User: How does an antibody grip a site that mixes charges of both signs with small nonpolar patches and exposed backbone? The target is phosphoribosyl-AMP cyclohydrolase from Pseudomonadota, and the binder is an Fv, numbered sequentially along each chain.

Target: MPSATDIETDSIQWNEQGLVAAIAQDWQSGEVLMLAWMNREALQCTTAEQRAVYWSRSRGALWRKGENSGNVQRLKELRIDCDGDALLLKVEQIGGIACHTGRRHCFYRRLDGNRWVETDAVLRDPKDMYGESQGHGGNGGPQE

Starting Fv: VH: QVQLQQSGPDVVRPGVSVKISCKGSGYTFTESSMHWVKQSHAKSLEWIGVIYPVIDEIKYNQKFKGKAAITVDKSSSTAYLELARLTSEDSAIYYCASKLFFTEDIYWGQGTSVTVSS VL: DIVLTQSPATLSVTPGDSVSLSCRASQTIHEILHWYQQKSHESPRLLIKYADRLESGIPSRFSGSGSGTDFTLSINSVETEDFGMYFCQQDLRTPYTFGAGTKLELK

Backbone model:
Amino acid sequence: MPSATDIETDSIQWNEQGLVAAIAQDWQSGEVLMLAWMNREALQCTTAEQRAVYWSRSRGALWRKGENSGNVQRLKELRIDCDGDALLLKVEQIGGIACHTGRRHCFYRRLDGNRWVETDAVLRDPKDMYGESQGHGGNGGPQE
Amino acid sequence: QVQLQQSGPDVVRPGVSVKISCKGSGYTFTESSMHWVKQSHAKSLEWIGVIYPVIDEIKYNQKFKGKAAITVDKSSSTAYLELARLTSEDSAIYYCASKLFFTEDIYWGQGTSVTVSS
Amino acid sequence: DIVLTQSPATLSVTPGDSVSLSCRASQTIHEILHWYQQKSHESPRLLIKYADRLESGIPSRFSGSGSGTDFTLSINSVETEDFGMYFCQQDLRTPYTFGAGTKLELK
């Protein structure tokens, strides 16, 4: 019988692990903030809660982005790419920091010649975002 | 026009239950979250919980687990708050509030007074 | 739980005065703090969301500021219709919580 949600999911090309790539983009500046993954449950939570919820491959669990740090991503628009194998989340990045490293975004290394060089400052020490007992990778920053 | 219309006031005896309704109109009921808030006579406001009609997910303030039950009827765009085993401490005004997706506009019902009289 | 502490509990003013109402959070909530007005026998009315974003239809004499743990609602040149209760509210993390309120009243 009909699902309780109206999200059409037949267009989504879930990979063999039941995941789809999810790109977060600042809804005003157009800046790409990060790439993460969603399973079906993460997508449902994202739309219902109107905040980005990802799937952490390393933890095997939902990752409510910013739940501990306060750096939540408010959902402004959701798009799917032409092949259906990636989602684009246009978000407002609360706190201005999308990356667990304390940087604005996660694409902070640029190929410069044959080396990857850092181009973006740490805006806030991760210890201050997550507390000393949790450090990097606590409730707010699972790794893929 | 977005409107939330709540059921009328109740005066009840201790130990019984009451069920408050909140009917939404002027918007897509499933594209919102529905919250319930208690306002005691001291004017303090307490969040009871939220239901997300799109996925039938409910979150409660732990203080109200076992006291409050939140449900919806999507076909009538109506949310319900049931309060069990009432005591005088449950006497309050109860509000529903709907928060719309994306804009995050919030609309409040007019409130329902519950009075528990011994 | 995130506790929101409002001060003062009561402000007695004359129309035309400018006032500031304080809300302090027990832990950082960034800008995820909203301000409500409630007049006698009425439902709460959202004034400001996300610390400083004035809602449509709210007079420009209202403004909000702050981030992290310390927040202020300011009313420039209070009018008689402004008397009532003012609440701050956070919805970063459940349970969502309200401050105890500040009563703005005629001196």

Model: It has to pair charges while fitting the surface between them. Every structure and binding verdict here comes from computation, not experiment.

User: Heavy-chain Lys59 salt-bridges target Glu49, while Phe102 hydrogen-bonds through backbone to target Gln50 and packs against it, Leu75 and Lys76. How does p.Lys59Thr + p.Phe102Arg alter recognition?

Model: Predicted recognition worsens sharply, and no reliable pose emerges. Losing the salt bridge or putting a positive charge near target Lys76 could each be responsible.

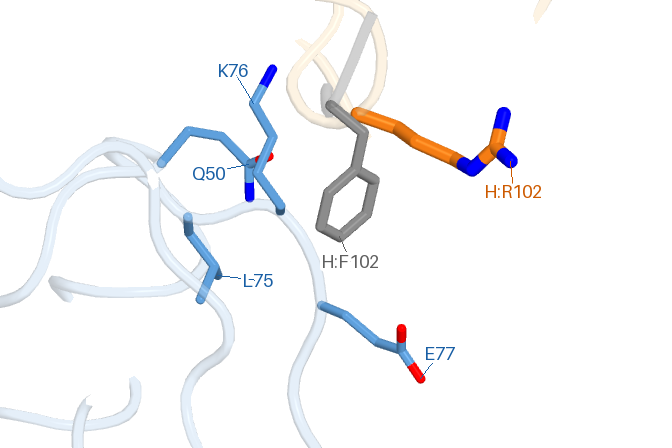
Heavy-chain p.Phe102Arg, overlaid on the earlier pose by target Gln50, Leu75 and Lys76, with the old side chain gray, the new orange and the target blue. In every panel, a dashed line is a polar contact in that particular model; the text counts only contacts that most of the models share.

User: Heavy-chain Glu57 sits near the like-charged target Glu49. Would binding be better or worse after p.Glu57Met?

Model: Better, in the prediction. Methionine packs against Glu49, probably replacing repulsion with useful contact. This candidate becomes the incumbent.

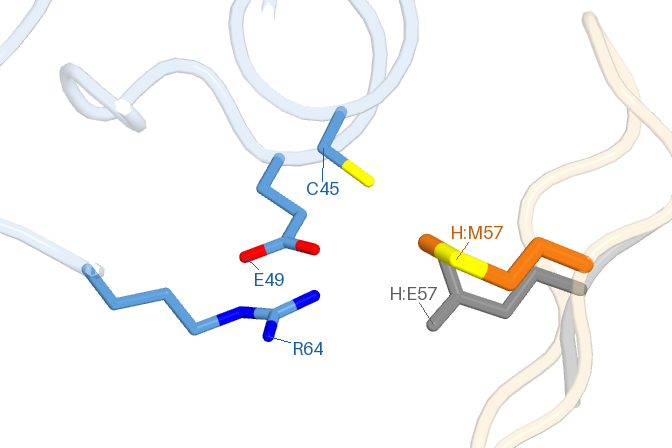
Heavy-chain p.Glu57Met beside target Cys45, Glu49 and Arg64.

User: Heavy-chain Tyr52 rests on target Ala48 and Glu49. Would p.Tyr52Trp hurt binding?

Model: Yes, it's predicted to hurt. Tryptophan keeps both contacts and adds a hydrogen bond to the Ala48 backbone, so the contacts don't explain the decline. Its larger ring may fit awkwardly.

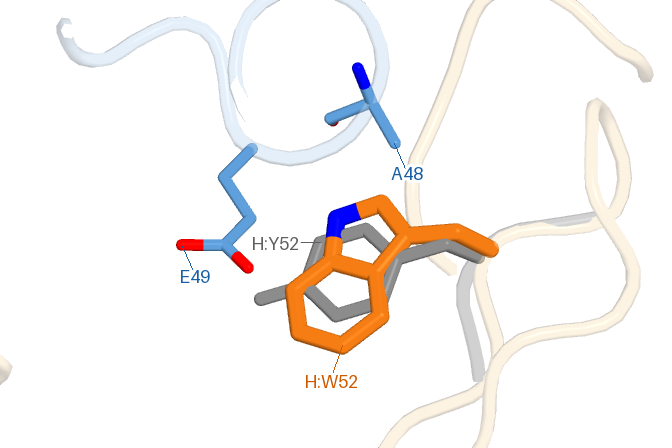
Heavy-chain p.Tyr52Trp with target Ala48 and Glu49.

User: Light-chain Leu92 touches target Glu67. Is p.Leu92Gln enhancing, neutral or detrimental for affinity?

Model: Strongly detrimental, as modelled. There is no trustworthy pose to inspect, but the position may need leucine's nonpolar bulk.

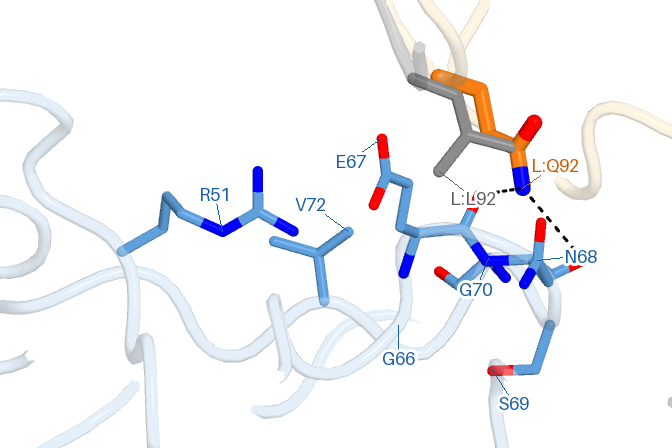
Light-chain p.Leu92Gln near target Arg51, Glu67 and Gly70.

User: Heavy-chain Phe101 lies against target Ala48 and Gln50. What does p.Phe101Tyr do to recognition?

Model: Predicted recognition is essentially unchanged. Tyrosine adds a hydrogen bond to the Ala48 backbone, perhaps only repaying the cost of shedding water, while light-chain Leu92 loses target Glu67. The incumbent stays.

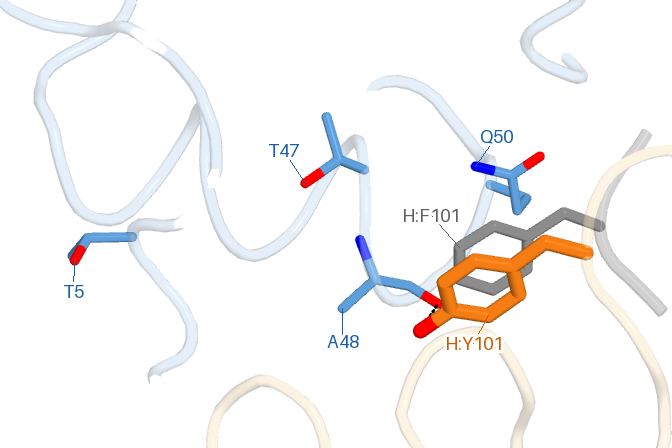
Heavy-chain p.Phe101Tyr with target Ala48 and Gln50.

User: Heavy-chain Glu31 has no steady contact, and Tyr52 covers target Ala48 and Glu49. Better or worse after p.Glu31Leu + p.Tyr52Met?

Model: Much worse, apparently, with no dependable pose predicted. Losing the ring at 52 is a plausible cause, though neither swap is isolated.

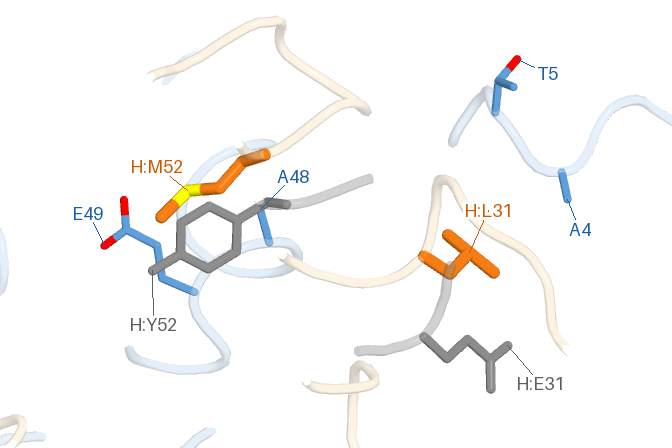
Heavy-chain p.Glu31Leu + p.Tyr52Met near target Thr5, Ala48 and Glu49.

User: Heavy-chain Phe101 and Phe102 together span target Ala48, Gln50, Leu75 and Lys76. Would p.Phe101His + p.Phe102Trp hurt?

Model: No, it's expected to help, actually. Histidine hydrogen-bonds to the Ala48 backbone, and tryptophan keeps its predecessor's contacts, possibly covering them more fully. The credit can't be divided, and both swaps join the incumbent.

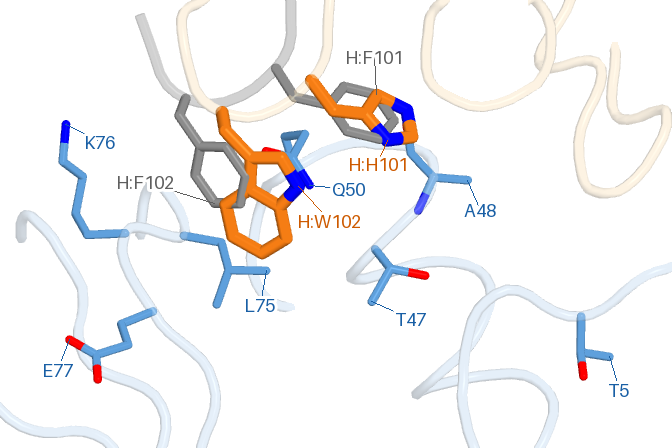
Heavy-chain p.Phe101His + p.Phe102Trp with target Ala48, Gln50, Leu75 and Lys76.

User: Heavy-chain Met57 packs against target Glu49. Light-chain Leu92 now meets target Gly70 and Val72, with a backbone hydrogen bond to Arg51. Classify heavy-chain p.Met57Lys + light-chain p.Leu92Gly.

Model: Strongly detrimental to predicted affinity. Lysine salt-bridges Glu49 but approaches the positive target Arg64, and glycine only grazes Arg51 and Val72. Given the glutamine result, I suspect the missing leucine, though lysine may contribute.

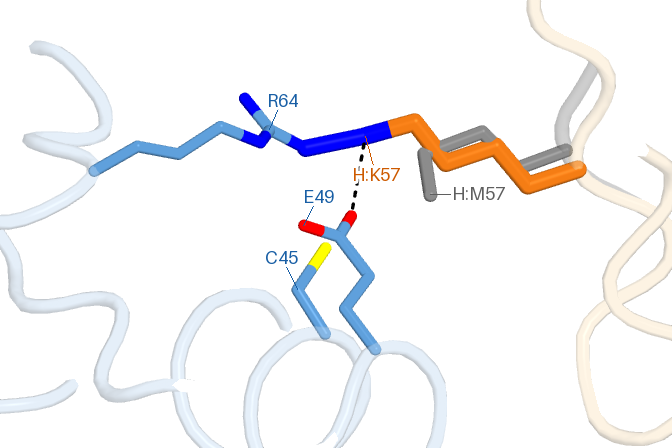
Heavy-chain p.Met57Lys beside target Glu49 and Arg64.

User: Light-chain Ile29 makes no lasting target contact. How does p.Ile29Val alter recognition?

Model: Hardly at all, in the model. Valine also stays off the target, which probably explains the tolerance. The swap isn't kept.

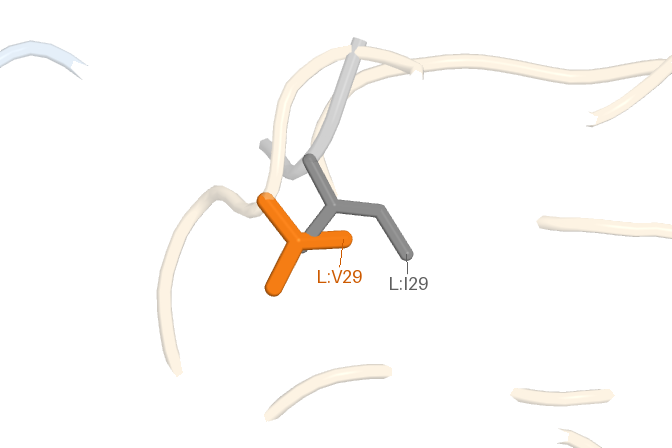
Light-chain p.Ile29Val, with no target residue close enough to draw.

User: Light-chain Ile32 touches target Ile94, and Arg93 touches target Glu67. Better or worse after p.Ile32Tyr + p.Arg93Gly?

Model: Far worse, by prediction. Tyrosine reaches target Val72, Arg74 and Ile94, but glycine loses contact, and light-chain His30 and Asp91 lose hydrogen bonds to target Asn71 and Arg51. Either a bulky ring or a looser loop might disturb these neighbours.

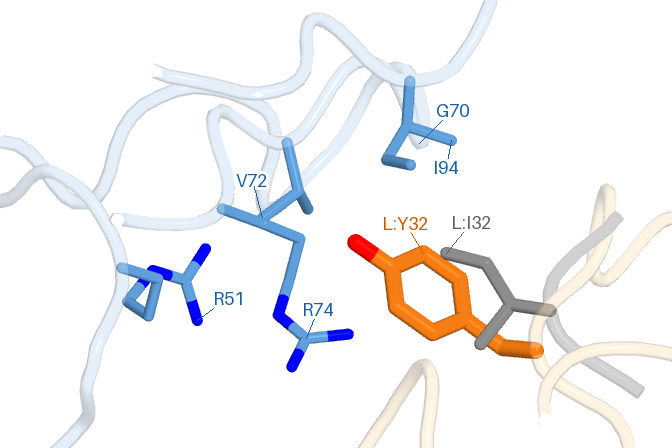
Light-chain p.Ile32Tyr among target Val72, Arg74 and Ile94.

User: Heavy-chain Val54 leans on target Ala48. Would p.Val54Tyr hurt?

Model: No, the model suggests no real effect. Tyrosine also reaches target Thr5 and Thr47, but extra coverage here seems to earn little. Valine stays.

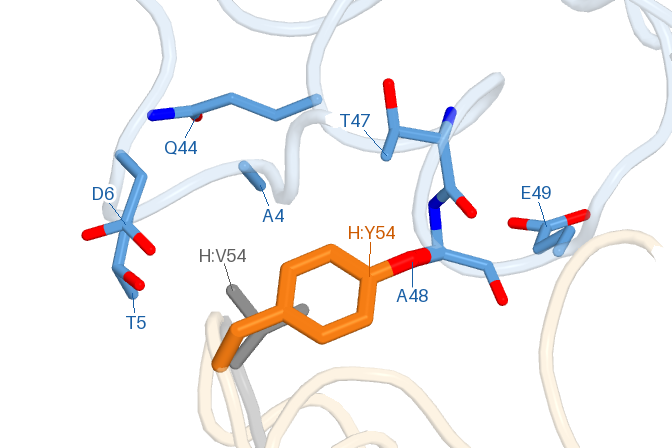
Heavy-chain p.Val54Tyr with target Thr5, Thr47 and Ala48.

User: Heavy-chain Trp102 covers target Gln50, Leu75 and Lys76, and Glu104 salt-bridges target Arg74. Classify p.Trp102Asp + p.Glu104Tyr.

Model: Severely detrimental, as computed. The pose shifts, and aspartate finds no steady partner. Tyrosine hydrogen-bonds to the Gln50 and Leu75 backbones, but that apparently can't offset losing both the tryptophan packing and the salt bridge.

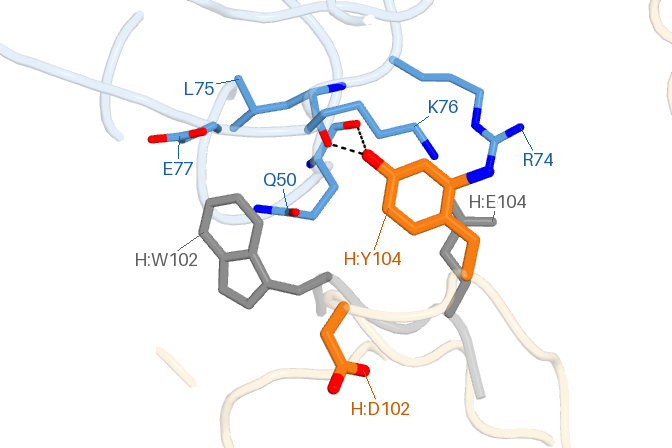
Heavy-chain p.Trp102Asp + p.Glu104Tyr by target Gln50, Arg74, Leu75 and Lys76.

User: Light-chain His30 hydrogen-bonds to target Asn71 and touches Gly70, Ile94 and Gly95. Light-chain Ile32 also meets Ile94. How does p.His30Asn + p.Ile32Leu alter recognition?

Model: Predicted recognition improves. Asparagine keeps the Asn71 bond and adds one to the Gly70 backbone, while leucine spans target Val72 and Ile94. Light-chain Glu31 now bonds to the Gly95 backbone and no longer crowds target Glu92. The pair probably seats the loop more snugly, and both swaps enter the incumbent.

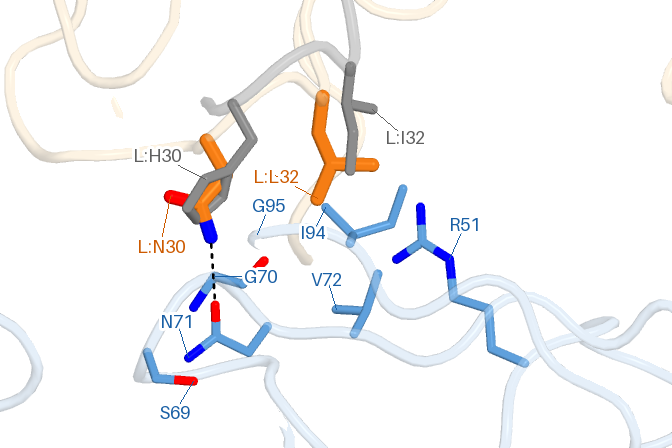
Light-chain p.His30Asn + p.Ile32Leu with target Gly70, Asn71, Val72 and Ile94.

User: Light-chain Tyr50 hydrogen-bonds to target Arg74 and packs against it and Ile94. Light-chain Arg93 bonds to the backbone of target Glu67. Better or worse after p.Tyr50Asp + p.Arg93Tyr?

Model: Neither, predicted binding is similar. Aspartate salt-bridges Arg74 but sits near the negative target Glu92, and tyrosine touches Glu67 without the hydrogen bond. Gains and losses may cancel, and the incumbent stands.

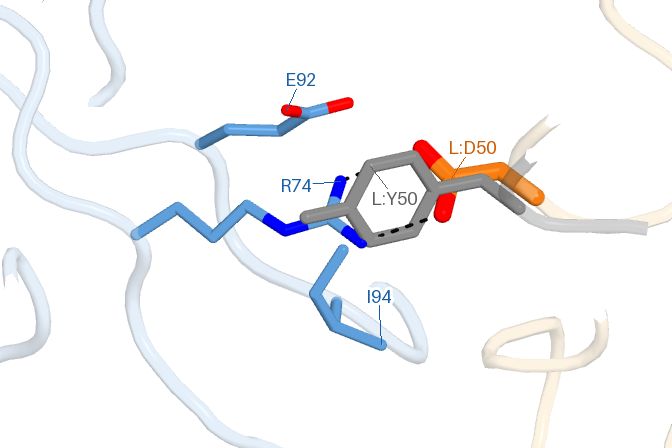
Light-chain p.Tyr50Asp with target Arg74, Glu92 and Ile94.

User: Heavy-chain Glu104 pairs with target Arg74, and light-chain Leu32 packs against target Val72 and Ile94. Would heavy-chain p.Glu104Pro + light-chain p.Leu32Val hurt?

Model: Yes, it's predicted to. Proline gives up the salt bridge, and the shorter valine only brushes target Arg51 and Ile94. Either loss could account for it.

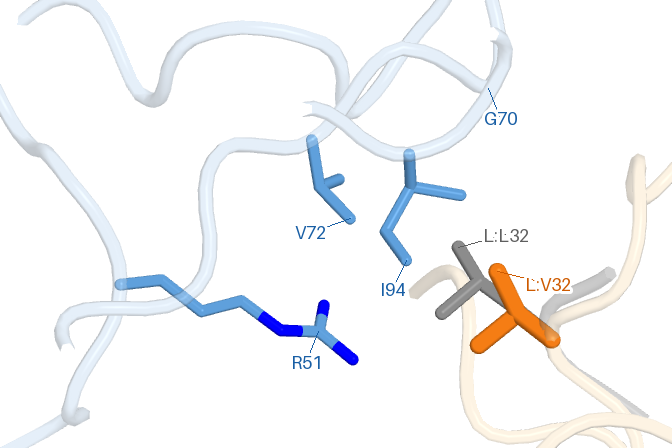
Light-chain p.Leu32Val near target Arg51, Val72 and Ile94.

User: Heavy-chain Tyr52 still rests on target Ala48 and Glu49. Classify p.Tyr52Phe.

Model: Neutral for computed affinity. Phenylalanine keeps both contacts, suggesting that a ring of this size matters more than the hydroxyl. Tyrosine stays.

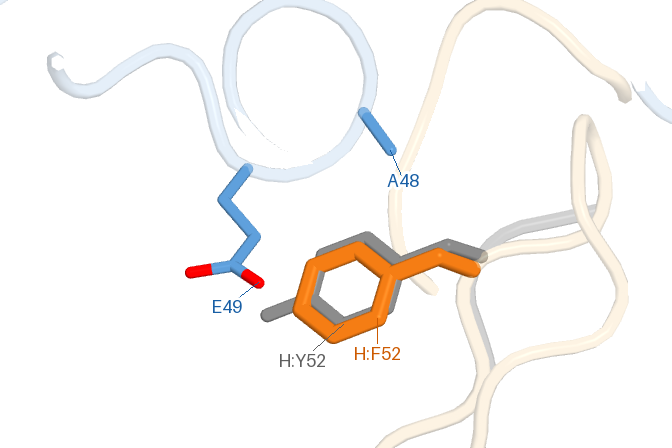
Heavy-chain p.Tyr52Phe with target Ala48 and Glu49.

User: Light-chain Asn30 hydrogen-bonds to target Asn71 and the Gly70 backbone. How does p.Asn30Tyr alter recognition?

Model: Predicted recognition worsens greatly. Tyrosine trades those bonds for ones to target Arg124 and the Ser69 backbone. Light-chain Glu31 loses its bond to target Gly95 and again approaches target Glu92. The long side chain probably unseats the loop.

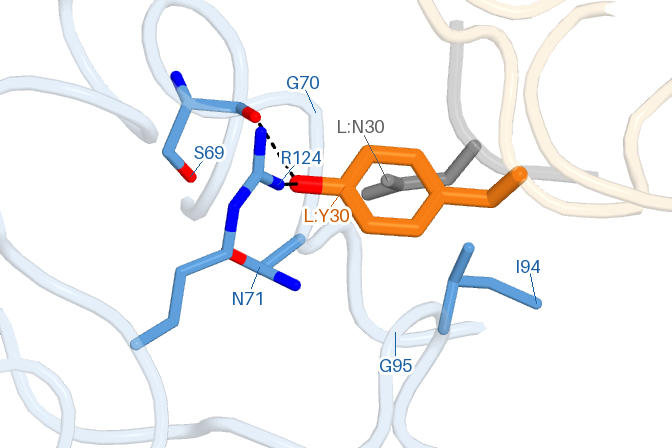
Light-chain p.Asn30Tyr among target Ser69, Gly70, Asn71 and Arg124.

User: Which design comes out best overall?

Model: The incumbent carrying heavy-chain p.Glu57Met + p.Phe101His + p.Phe102Trp and light-chain p.His30Asn + p.Ile32Leu. It is predicted to bind far better than the start, with a confidently modelled interface.

Final Fv: VH: QVQLQQSGPDVVRPGVSVKISCKGSGYTFTESSMHWVKQSHAKSLEWIGVIYPVIDMIKYNQKFKGKAAITVDKSSSTAYLELARLTSEDSAIYYCASKLHWTEDIYWGQGTSVTVSS VL: DIVLTQSPATLSVTPGDSVSLSCRASQTINELLHWYQQKSHESPRLLIKYADRLESGIPSRFSGSGSGTDFTLSINSVETEDFGMYFCQQDLRTPYTFGAGTKLELK

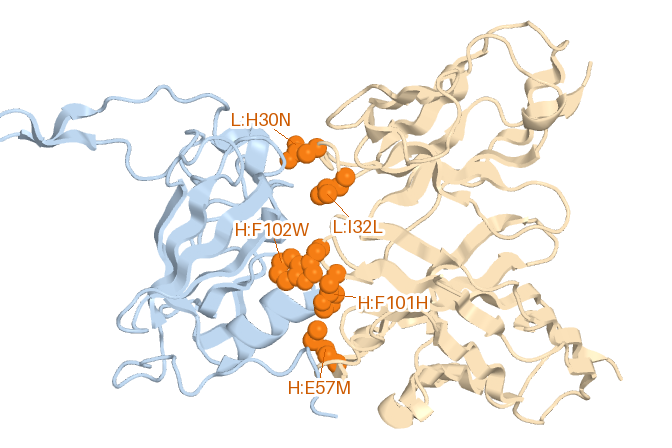
The final complex, with the target pale blue, the binder pale orange and the changed side chains as orange spheres.

User: So what does this target want from a binder?

Model: On the heavy chain, the predictions favor tyrosine or phenylalanine at 52 and uncharged methionine at 57, both against target Glu49. They favor histidine at 101, bonding to the backbone of target Ala48, together with tryptophan at 102 over target Gln50, Leu75 and Lys76. The salt bridges from heavy-chain Lys59 to target Glu49 and from Glu104 to target Arg74 look worth keeping, although neither is changed alone.

On the light chain, they favor compact, polar asparagine at 30 for target Gly70 and Asn71, paired with leucine at 32 across target Val72 and Ile94. Leucine also suits 92, beside the salt bridge from Asp91 to target Arg51.

They disfavor tryptophan at heavy-chain 52, tyrosine at light-chain 30 and glutamine at light-chain 92. Charge at heavy-chain 102 and glycine at light-chain 92 also look risky, though these appear only in paired swaps. Throughout, an added hydrogen bond or salt bridge seems to pay only when the surrounding fit survives.